The surface that the binder covers on the toxin Doc is largely helical: a patch of small side chains, flanked by arginines, exposed leucines and loops that offer backbone groups for hydrogen bonding. The binder is an 81-residue minibinder that lays two helices across it.

Target sequence: MELRIDIRWLLDRQERVLGKELEVRDYSGLVAAIARHRVNTPHLDVGEPDAYWRAAALLDTIVLQRPLPARNELYGRAVAEAYLEVSGETLAASQQEWIQLIQDIRALRLTAYDIADRLRSWRQI

Starting binder sequence: NKKEEIKQELKITLNNLFKTLIKYIADILKQTKEELKKSDDGDEKKEIIKEAIKKIIKVIIEYSYAFAEIIYEYYEKLKNQ

A model of the two together, with the target as the first chain:
């Protein structure tokens, strides 16, 4: 059974990463991240979502919708890493690989499925 | 009462999700306009537009699943009241 998080989990993660300077500017991005990551219906090309797809939905939404006034890239990465860690996954990726992924997301070059594939390519068994 | 609270939460959640869909599409259109300004080649312009349409369709499809999941979750909540 895949881990499903809520908006409180996201807010707790924001506080841990950014400290007490939490000031969510736009909660709609957090609501959307939660909604997208919870999808259980079959998808045409990928079947049932796995932890990597769910992490990708969180990362994509946070980076693009920018719920925070700043550091949304750092926040999105931290959320994705924490989600996968709690889901029992370990990633092996350099800082440069993360920078490139986030640049590609911001450039609107990737769907959530593309992001999930990239995250899976970093899987450490 | 709980039914009215659940209905209000549903409305707020759907509204927020729709707002982010609109922003996503708007961002794709803005990027597409910038790419078209930099292009001098008609064939390249056609490809830019085609890719934008593909991105928009994919985003709409992904959001349709999210909308459906939210509606189903709240239907179950209301049914259990």
């Amino acid at each position: 059974m895949e881990l499903r998080i809520d908006i409180r989990w996201l807010l707790d993660r924001q506080e841990r990463v950014l400290g007490k300077e939490l000031e969510v500017r736009d909660y709609s991005g957090l609501v959307a991240a939660i909604a997208r990551h919870r999808v259980n219906t079959p998808h045409l090309d990928v079947g049932e979502p796995d932890a990597y797809w769910r992490a990708a939905a969180l990362l994509d939404t946070i980076v693009l919708q920018r719920p925070l006034p700043a550091r949304n890239e750092l926040y999105g990465r931290a959320v994705a890493e924490a989600y996968l860690e709690v889901s029992g996954e370990t990633l092996a990726a350099s800082q440069q690989e993360w920078i490139q992924l986030i640049q590609d997301i911001r450039a609107l070059r990737l769907t959530a499925y593309d992001i999930a594939d990239r995250l899976r390519s970093w899987r450490q068994i | 009462n709980k039914k009215e609270e659940i209905k209000q939460e549903l409305k707020i959640t759907l509204n927020n999700l729709f707002k982010t869909l609109i922003k996503y599409i708007a961002d794709i259109l803005k990027q597409t306009k910038e790419e078209l300004k930099k292009s001098d080649d008609g064939d390249e312009k056609k490809e830019i537009i085609k890719e934008a349409i593909k991105k928009i369709i994919k985003v709409i499809i992904e959001y349709s699943y999210a909308f459906a999941e939210i509606i189903y979750e709240y239907y179950e909540k209301l049914k259990n009241q």

All structures and effects on binding described here are computed estimates, and none has been tested by experiment. Each step makes one or two substitutions in the parent sequence, meaning the best binder so far.

## Step 1: Two histidines

In the binder's first helix, Thr20 touches target Ser28, Ala32 and Gln65, while Tyr24 hydrogen-bonds to target Asp60 and rests on Leu64. Following p.Thr20His and p.Tyr24His, how does the binder compare with the parent sequence?

Prediction: It binds far worse. No reliable bound arrangement emerges. Crowding at position 20 and loss of the tyrosine's contacts are both plausible causes.

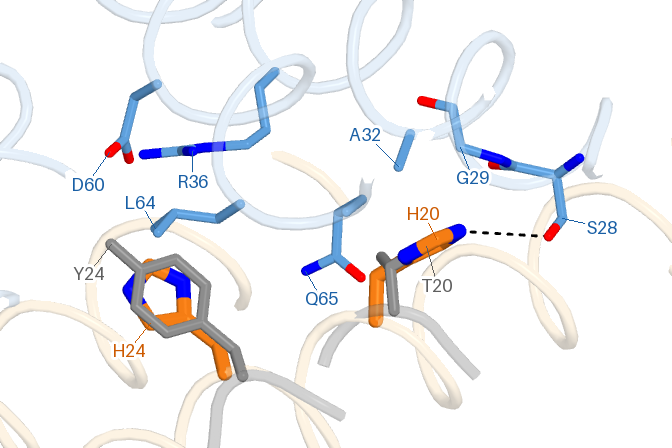
The p.Thr20His and p.Tyr24His sites, with old side chains gray, new ones orange and target residues, including Ala32, Asp60 and Gln65, blue. Each close-up shows one of several predicted models, with close polar atoms joined by dashes; some don't hold up in repeat predictions, and the text doesn't count them.

## Step 2: Leucine at 23

Binder Lys23 hydrogen-bonds to the backbone of target Leu64 and lies against Gln65. Is p.Lys23Leu positive, negative or null for affinity?

Prediction: Strongly negative, most likely. The binder's placement becomes uncertain. A leucine side chain cannot donate a hydrogen bond, which suggests that the lysine's amino tip matters.

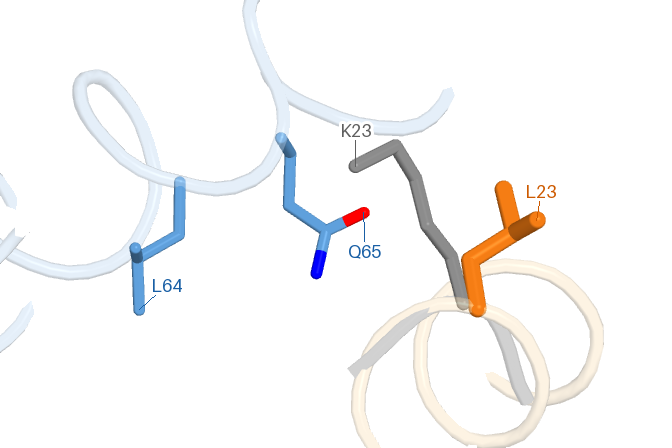
The p.Lys23Leu variant overlaid on the parent pose, beside target Leu64 and Gln65.

## Step 3: Alanine at 16

Binder Asn16 sits against target Ser28 and Val31. What is the effect of p.Asn16Ala on affinity?

Prediction: Affinity increases greatly, and this variant becomes the parent sequence. Ala16 keeps both contacts and adds target Ala32. Its methyl group probably fits this close approach better than a polar amide, and alanine also favors a helix.

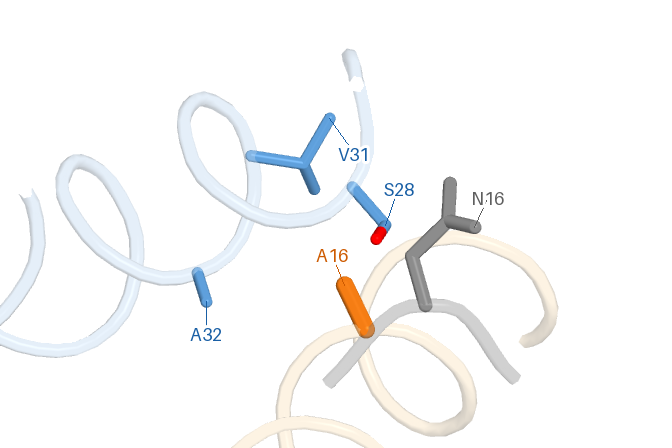
Binder p.Asn16Ala with target Ser28, Val31 and Ala32.

## Step 4: Aspartate at 17

Next along the helix, binder Leu17 rests on target Ala35. Does p.Leu17Asp strengthen the binder's hold?

Prediction: No, binding gets much weaker. The variant has no well-defined position on the target. Aspartate likely removes a hydrophobic contact while putting a charge where water has poor access.

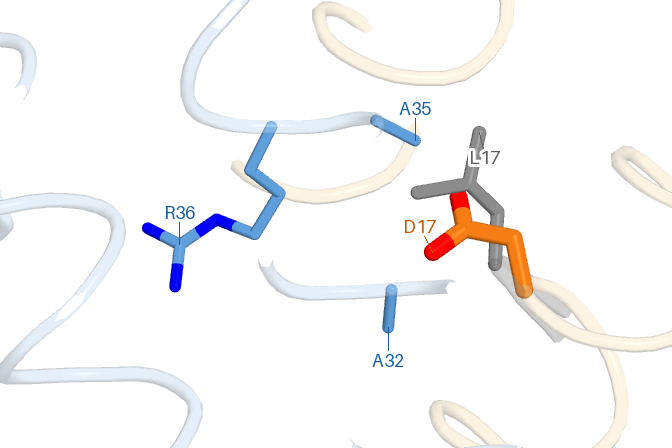
Binder p.Leu17Asp near target Ala32, Ala35 and Arg36.

## Step 5: Tyrosine at 17, valine at 27

Binder Leu17 contacts target Ala35, whereas binder Asp27 only grazes target Leu64 and Leu108. Will p.Leu17Tyr with p.Asp27Val let the binder engage more strongly?

Prediction: No, far less strongly. The complex is too uncertain to assign contacts. Tyrosine may be too bulky for the leucine's space, though valine, a modest helix former, could share the blame.

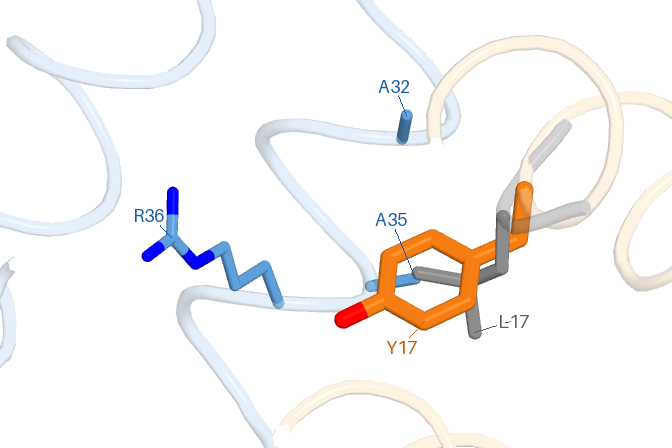
The p.Leu17Tyr site facing target Ala32, Ala35 and Arg36.

## Step 6: Aspartate at 69

In the binder's second helix, Glu69 lies against target Val39 and Asn40 and hydrogen-bonds to the backbones and side chains of Asn40 and Thr41. Following p.Glu69Asp, how does binding compare with that of the parent sequence?

Prediction: It is comparable, and the parent stays. Asp69 still bonds to both backbones and to the Thr41 side chain, although binder Thr20 loses its backbone bond to target Gln65. The shorter acid apparently serves this loop about as well.

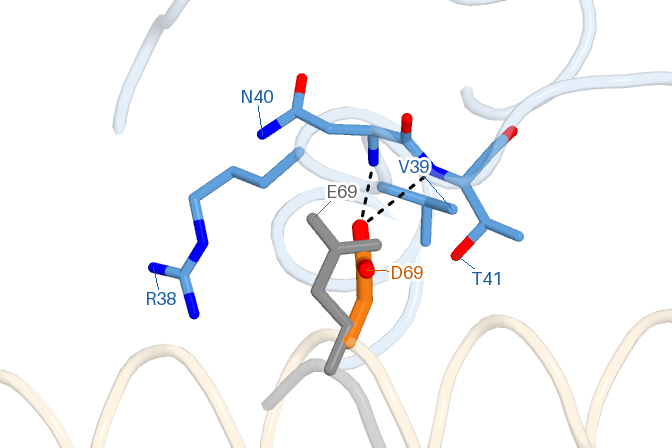
Binder p.Glu69Asp beside target Arg38, Val39, Asn40 and Thr41.

## Step 7: Valine at 62, glutamine at 73

Binder Glu62 and Glu73 form salt bridges with target Arg36 and Arg38, respectively. How would you rate p.Glu62Val with p.Glu73Gln: positive, negative or null?

Prediction: Very negative, most likely. No dependable binding mode remains. Both arginines lose a charged partner, a reasonable explanation, but the cost cannot be divided between the substitutions.

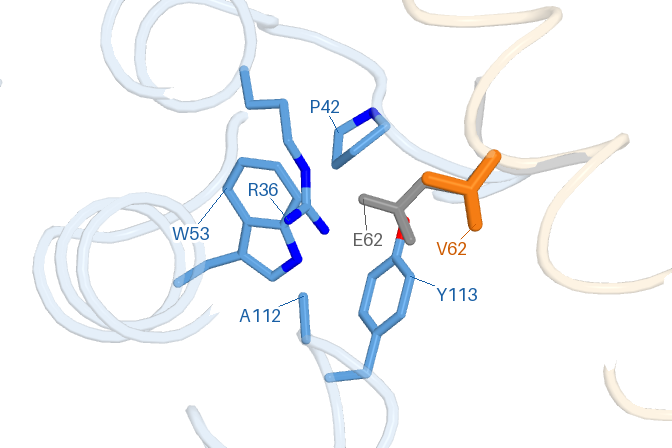
The p.Glu62Val site superimposed on the parent pose, with target Arg36, Ala112 and Tyr113.

## Step 8: Serine at 16, glycine at 27

Binder Ala16 nestles against target Ser28, Val31 and Ala32, and binder Asp27 brushes target Leu64 and Leu108. What do p.Ala16Ser and p.Asp27Gly do to affinity?

Prediction: Affinity decreases sharply. Ser16 loses the Ala32 contact, Gly27 just skims Leu108, and several contacts shift elsewhere. A hydroxyl may suit the snug patch poorly, and glycine may loosen the helix; either could contribute.

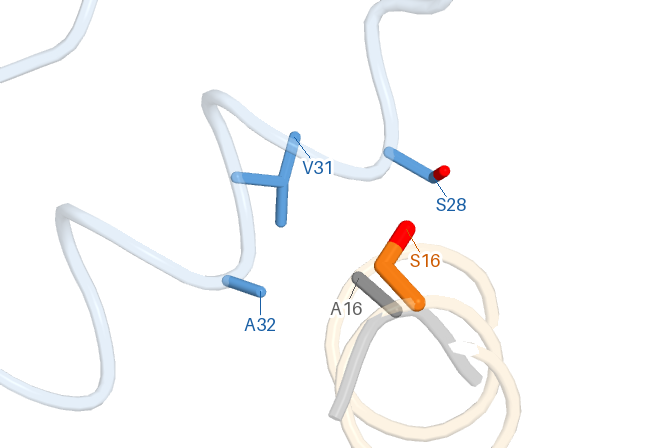
Binder p.Ala16Ser against target Ser28, Val31 and Ala32.

## Step 9: Tyrosine at 15

Binder Asn15 has no consistent partner on the target. Does p.Asn15Tyr tighten the binder's hold?

Prediction: No, binding stays roughly where it was, and the parent is kept. Tyr15 makes only glancing contact with target Ser28, while the backbone bond from binder Thr20 to target Gln65 drops out. The ring probably sits too far toward the edge to add much.

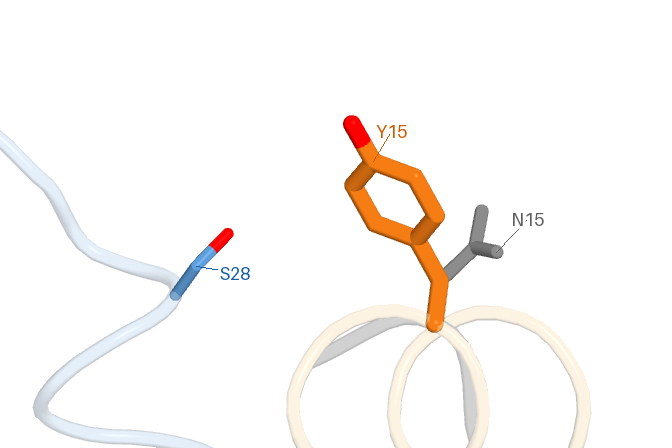
Binder p.Asn15Tyr and target Ser28.

## Step 10: Glutamate at 55

Binder Lys55, in the second helix, hydrogen-bonds to the backbone of target Leu108. Will p.Lys55Glu let the binder engage more strongly?

Prediction: No, much less strongly. The binder cannot be placed with confidence. A backbone carbonyl welcomes lysine's positive donor group, so a carboxylate would be expected to lose that bond and perhaps be repelled.

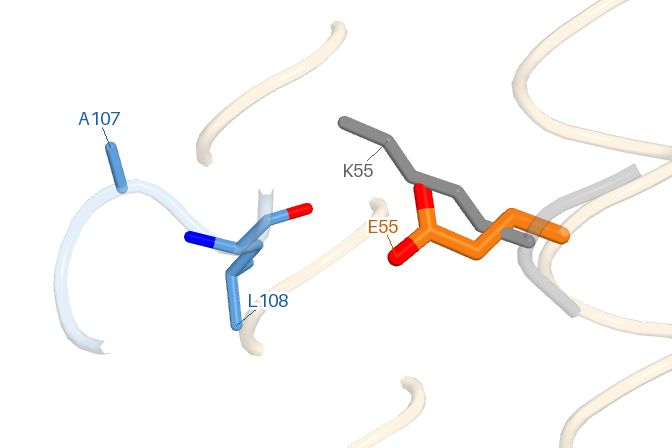
The p.Lys55Glu variant set onto the parent pose, near target Ala107 and Leu108.

## Step 11: Serine at 27, asparagine at 62

Binder Asp27 lightly touches target Leu64 and Leu108, and binder Glu62 pairs with target Arg36. Following p.Asp27Ser and p.Glu62Asn, how does the binder compare with the parent sequence?

Prediction: It binds worse. Asn62 holds Arg36 by a hydrogen bond in place of the salt bridge, and Ser27 only grazes Leu108. Binder Lys23 also moves its bond from the backbone of target Leu64 to that of Gln65. The lost charge pairing is a plausible cause, though it is not isolated.

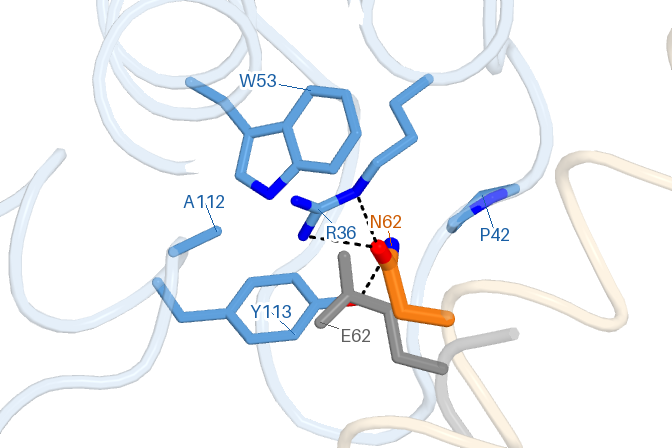
Binder p.Glu62Asn among target Arg36, Pro42, Trp53 and Tyr113.

## Step 12: Phenylalanine at 16, valine at 69

Binder Ala16 fits against target Ser28, Val31 and Ala32, while binder Glu69 bonds to target Asn40 and Thr41. Is p.Ala16Phe with p.Glu69Val positive, negative or null for affinity?

Prediction: Heavily negative, most likely. No trustworthy complex results. The phenyl ring probably cannot fit where a methyl group sits, and valine's side chain cannot hydrogen-bond to the loop, so there are two suspects.

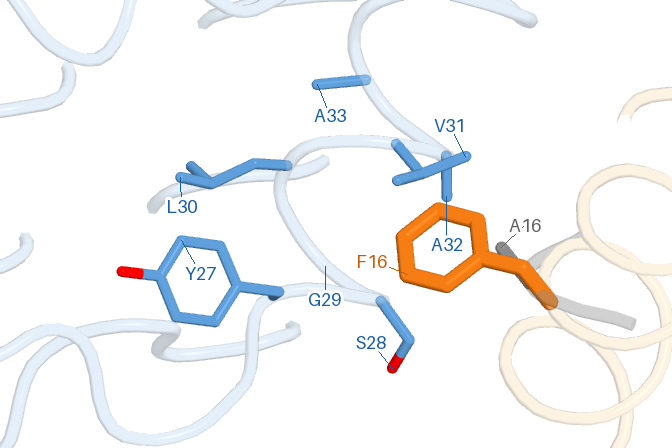
The p.Ala16Phe site overlaid on the parent pose, along target Tyr27 through Ala33.

## Step 13: Leucine at 27, glutamine at 69

Binder Asp27 scarcely reaches target Leu64 and Leu108, whereas binder Glu69 engages target Val39, Asn40 and Thr41. How do p.Asp27Leu and p.Glu69Gln affect affinity?

Prediction: There is no discernible effect, and neither is carried forward. Leu27 settles against Leu64. Gln69 keeps its contacts with Val39 and Asn40, including the backbone bond, but lets go of Thr41. Both changes may be harmless, or a gain may offset a loss.

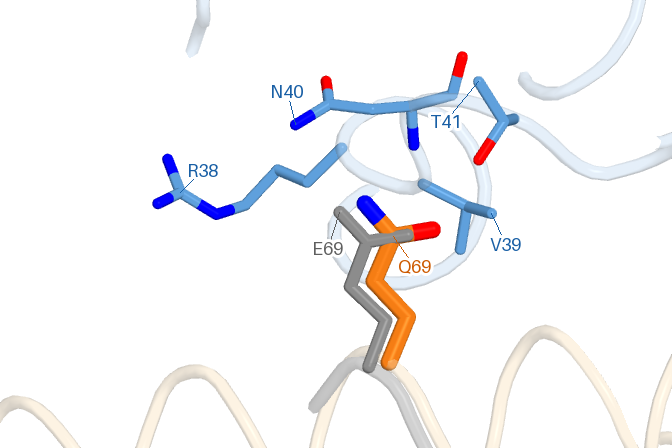
Binder p.Glu69Gln alongside target Arg38 through Thr41.

## Step 14: Tyrosine at 15, alanine at 20

Binder Asn15 makes no lasting contact. Binder Thr20 touches target Ala32 and Gln65 and hydrogen-bonds to the latter through its own backbone. Does p.Asn15Tyr with p.Thr20Ala strengthen the binder's hold?

Prediction: Yes, it strengthens binding, and both substitutions enter the parent sequence. Ala20 keeps the Gln65 contact and bond, while Tyr15 finds no regular partner. Binder Glu62 gains a bond to the backbone of target Ala112, though it also nears the like-charged Asp60. Since p.Asn15Tyr alone is predicted to be neutral, alanine probably supplies the gain, perhaps through closer seating of the helix, although the two could cooperate.

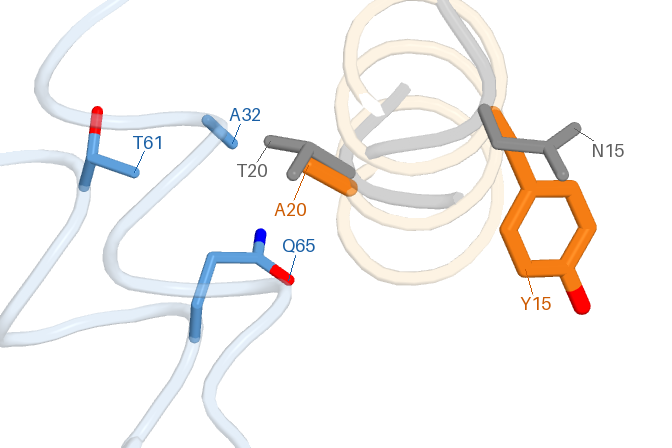
Binder p.Thr20Ala and p.Asn15Tyr, with target Ala32, Thr61 and Gln65.

## Step 15: Phenylalanine at 65

Binder Tyr65 lies across target Val39, Thr41 and His43. Will p.Tyr65Phe let the binder engage more strongly?

Prediction: No, about as strongly, so tyrosine stays. Phe65 retains only the Thr41 contact. The hydroxyl and the other contacts seem to contribute little as long as the ring remains.

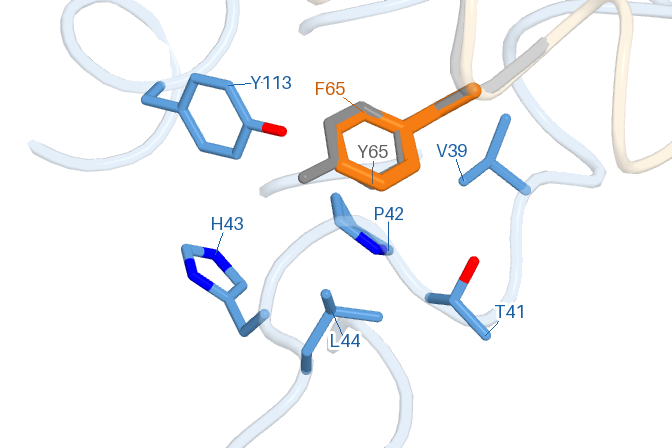
Binder p.Tyr65Phe by target Val39, Thr41, Pro42 and His43.

## Step 16: Phenylalanine at 17, glutamine at 28

Binder Leu17 now contacts target Ala32 and Ala35, and binder Ile28 just brushes target Leu108. Following p.Leu17Phe and p.Ile28Gln, how does the binder compare with the parent sequence?

Prediction: It binds far worse. Phe17 additionally reaches target Arg36 and Gln28 leans on Leu108, but binder Gln31 and Lys58 lose their packing against target Leu108 and Thr111, respectively. The ring may wedge the surfaces apart, or losing isoleucine may disturb the binder's own packing.

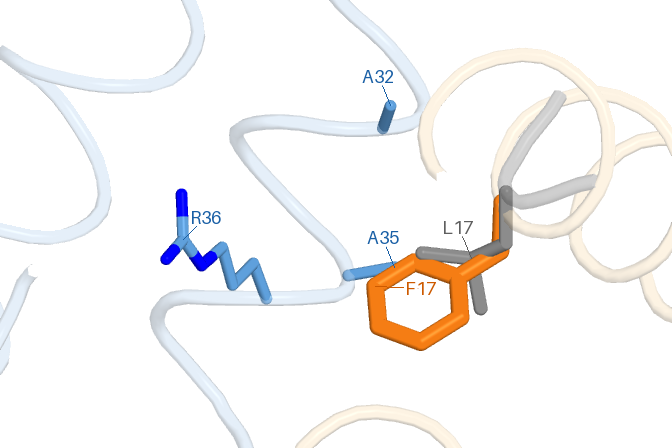
Binder p.Leu17Phe opposite target Ala32, Ala35 and Arg36.

## Step 17: Tryptophan at 24

In the present parent, binder Tyr24 rests on target Leu64 and Leu108. Would you rate p.Tyr24Trp positive, negative or null?

Prediction: Negative, most likely. Trp24 contacts target Asp60 and Leu64 but leaves Leu108. The larger ring appears to trade a hydrophobic neighbor for a less suitable charged one.

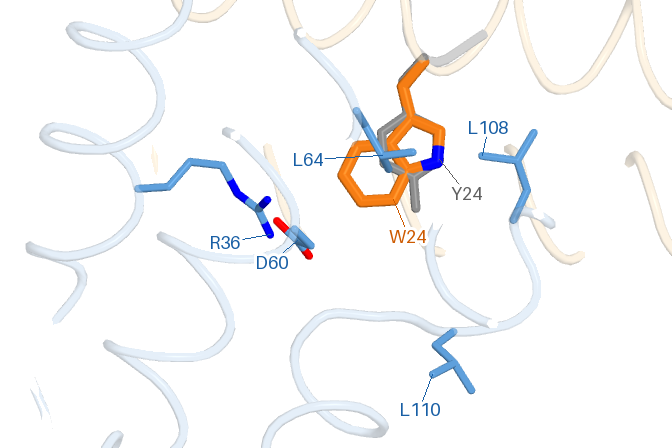
Binder p.Tyr24Trp among target Arg36, Asp60, Leu64 and Leu108.

## Step 18: Isoleucine at 13

Binder Thr13 touches target Val31. What effect does p.Thr13Ile have on affinity?

Prediction: None that is discernible, and threonine is retained. Ile13 meets the same valine, while binder Glu69 loses contact with target Arg38. At this edge of the interface, a more hydrophobic side chain probably finds little extra surface to bury.

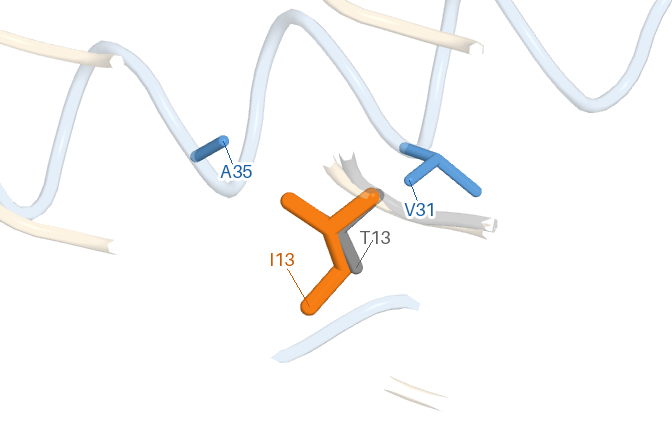
Binder p.Thr13Ile near target Val31 and Ala35.

## The resulting design and its interface

The best design of the series comes from step 14. It carries p.Asn15Tyr, p.Asn16Ala and p.Thr20Ala, has a confidently modeled interface, and is predicted to bind far better than the start.

Final binder sequence: NKKEEIKQELKITLYALFKALIKYIADILKQTKEELKKSDDGDEKKEIIKEAIKKIIKVIIEYSYAFAEIIYEYYEKLKNQ

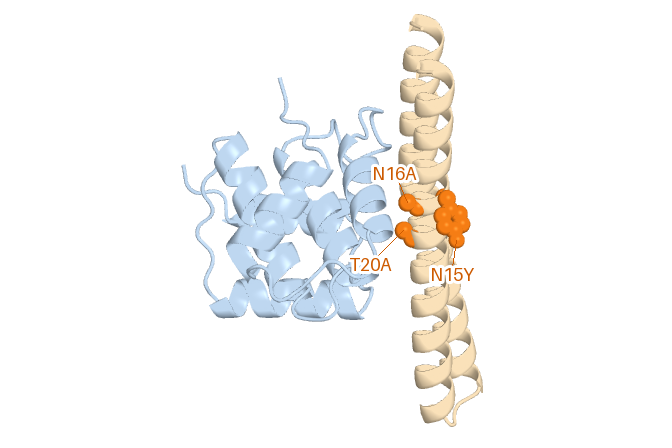
The whole final complex, with the target pale blue, the binder pale orange and side chains that differ from the start as orange spheres.

The predictions favor small side chains where the binder's first helix passes target Ser28, Val31 and Ala32: alanine at binder position 16 and, with less direct support, at 20. Beside them, binder Leu17 covers target Ala32 and Ala35, and every variant with an acid or a ring there fares far worse, although the rings come with second substitutions. Binder Tyr24 suits target Leu64 and Leu108 better than tryptophan does.

Around this center, the predictions favor specific polar partners. Binder Lys23 and Lys55 bond to the backbones of target Leu64 and Leu108, and the single replacement tried at each is very costly. Binder Glu62 and Glu73 pair with target Arg36 and Arg38 and appear worth keeping acidic, on the evidence of double substitutions. The target loop from Val39 to His43 is more forgiving, accepting tyrosine or phenylalanine at binder position 65 and a hydrogen-bonding glutamate, aspartate or possibly glutamine at 69. Binder positions 13 and 15 tolerate the larger residues tried.

For predicted affinity, the things to avoid are bulk or polarity at binder positions 16 and 20, a charge or a large ring at 17, and removal of the lysines and glutamates that anchor the binder to the target's backbone and arginines.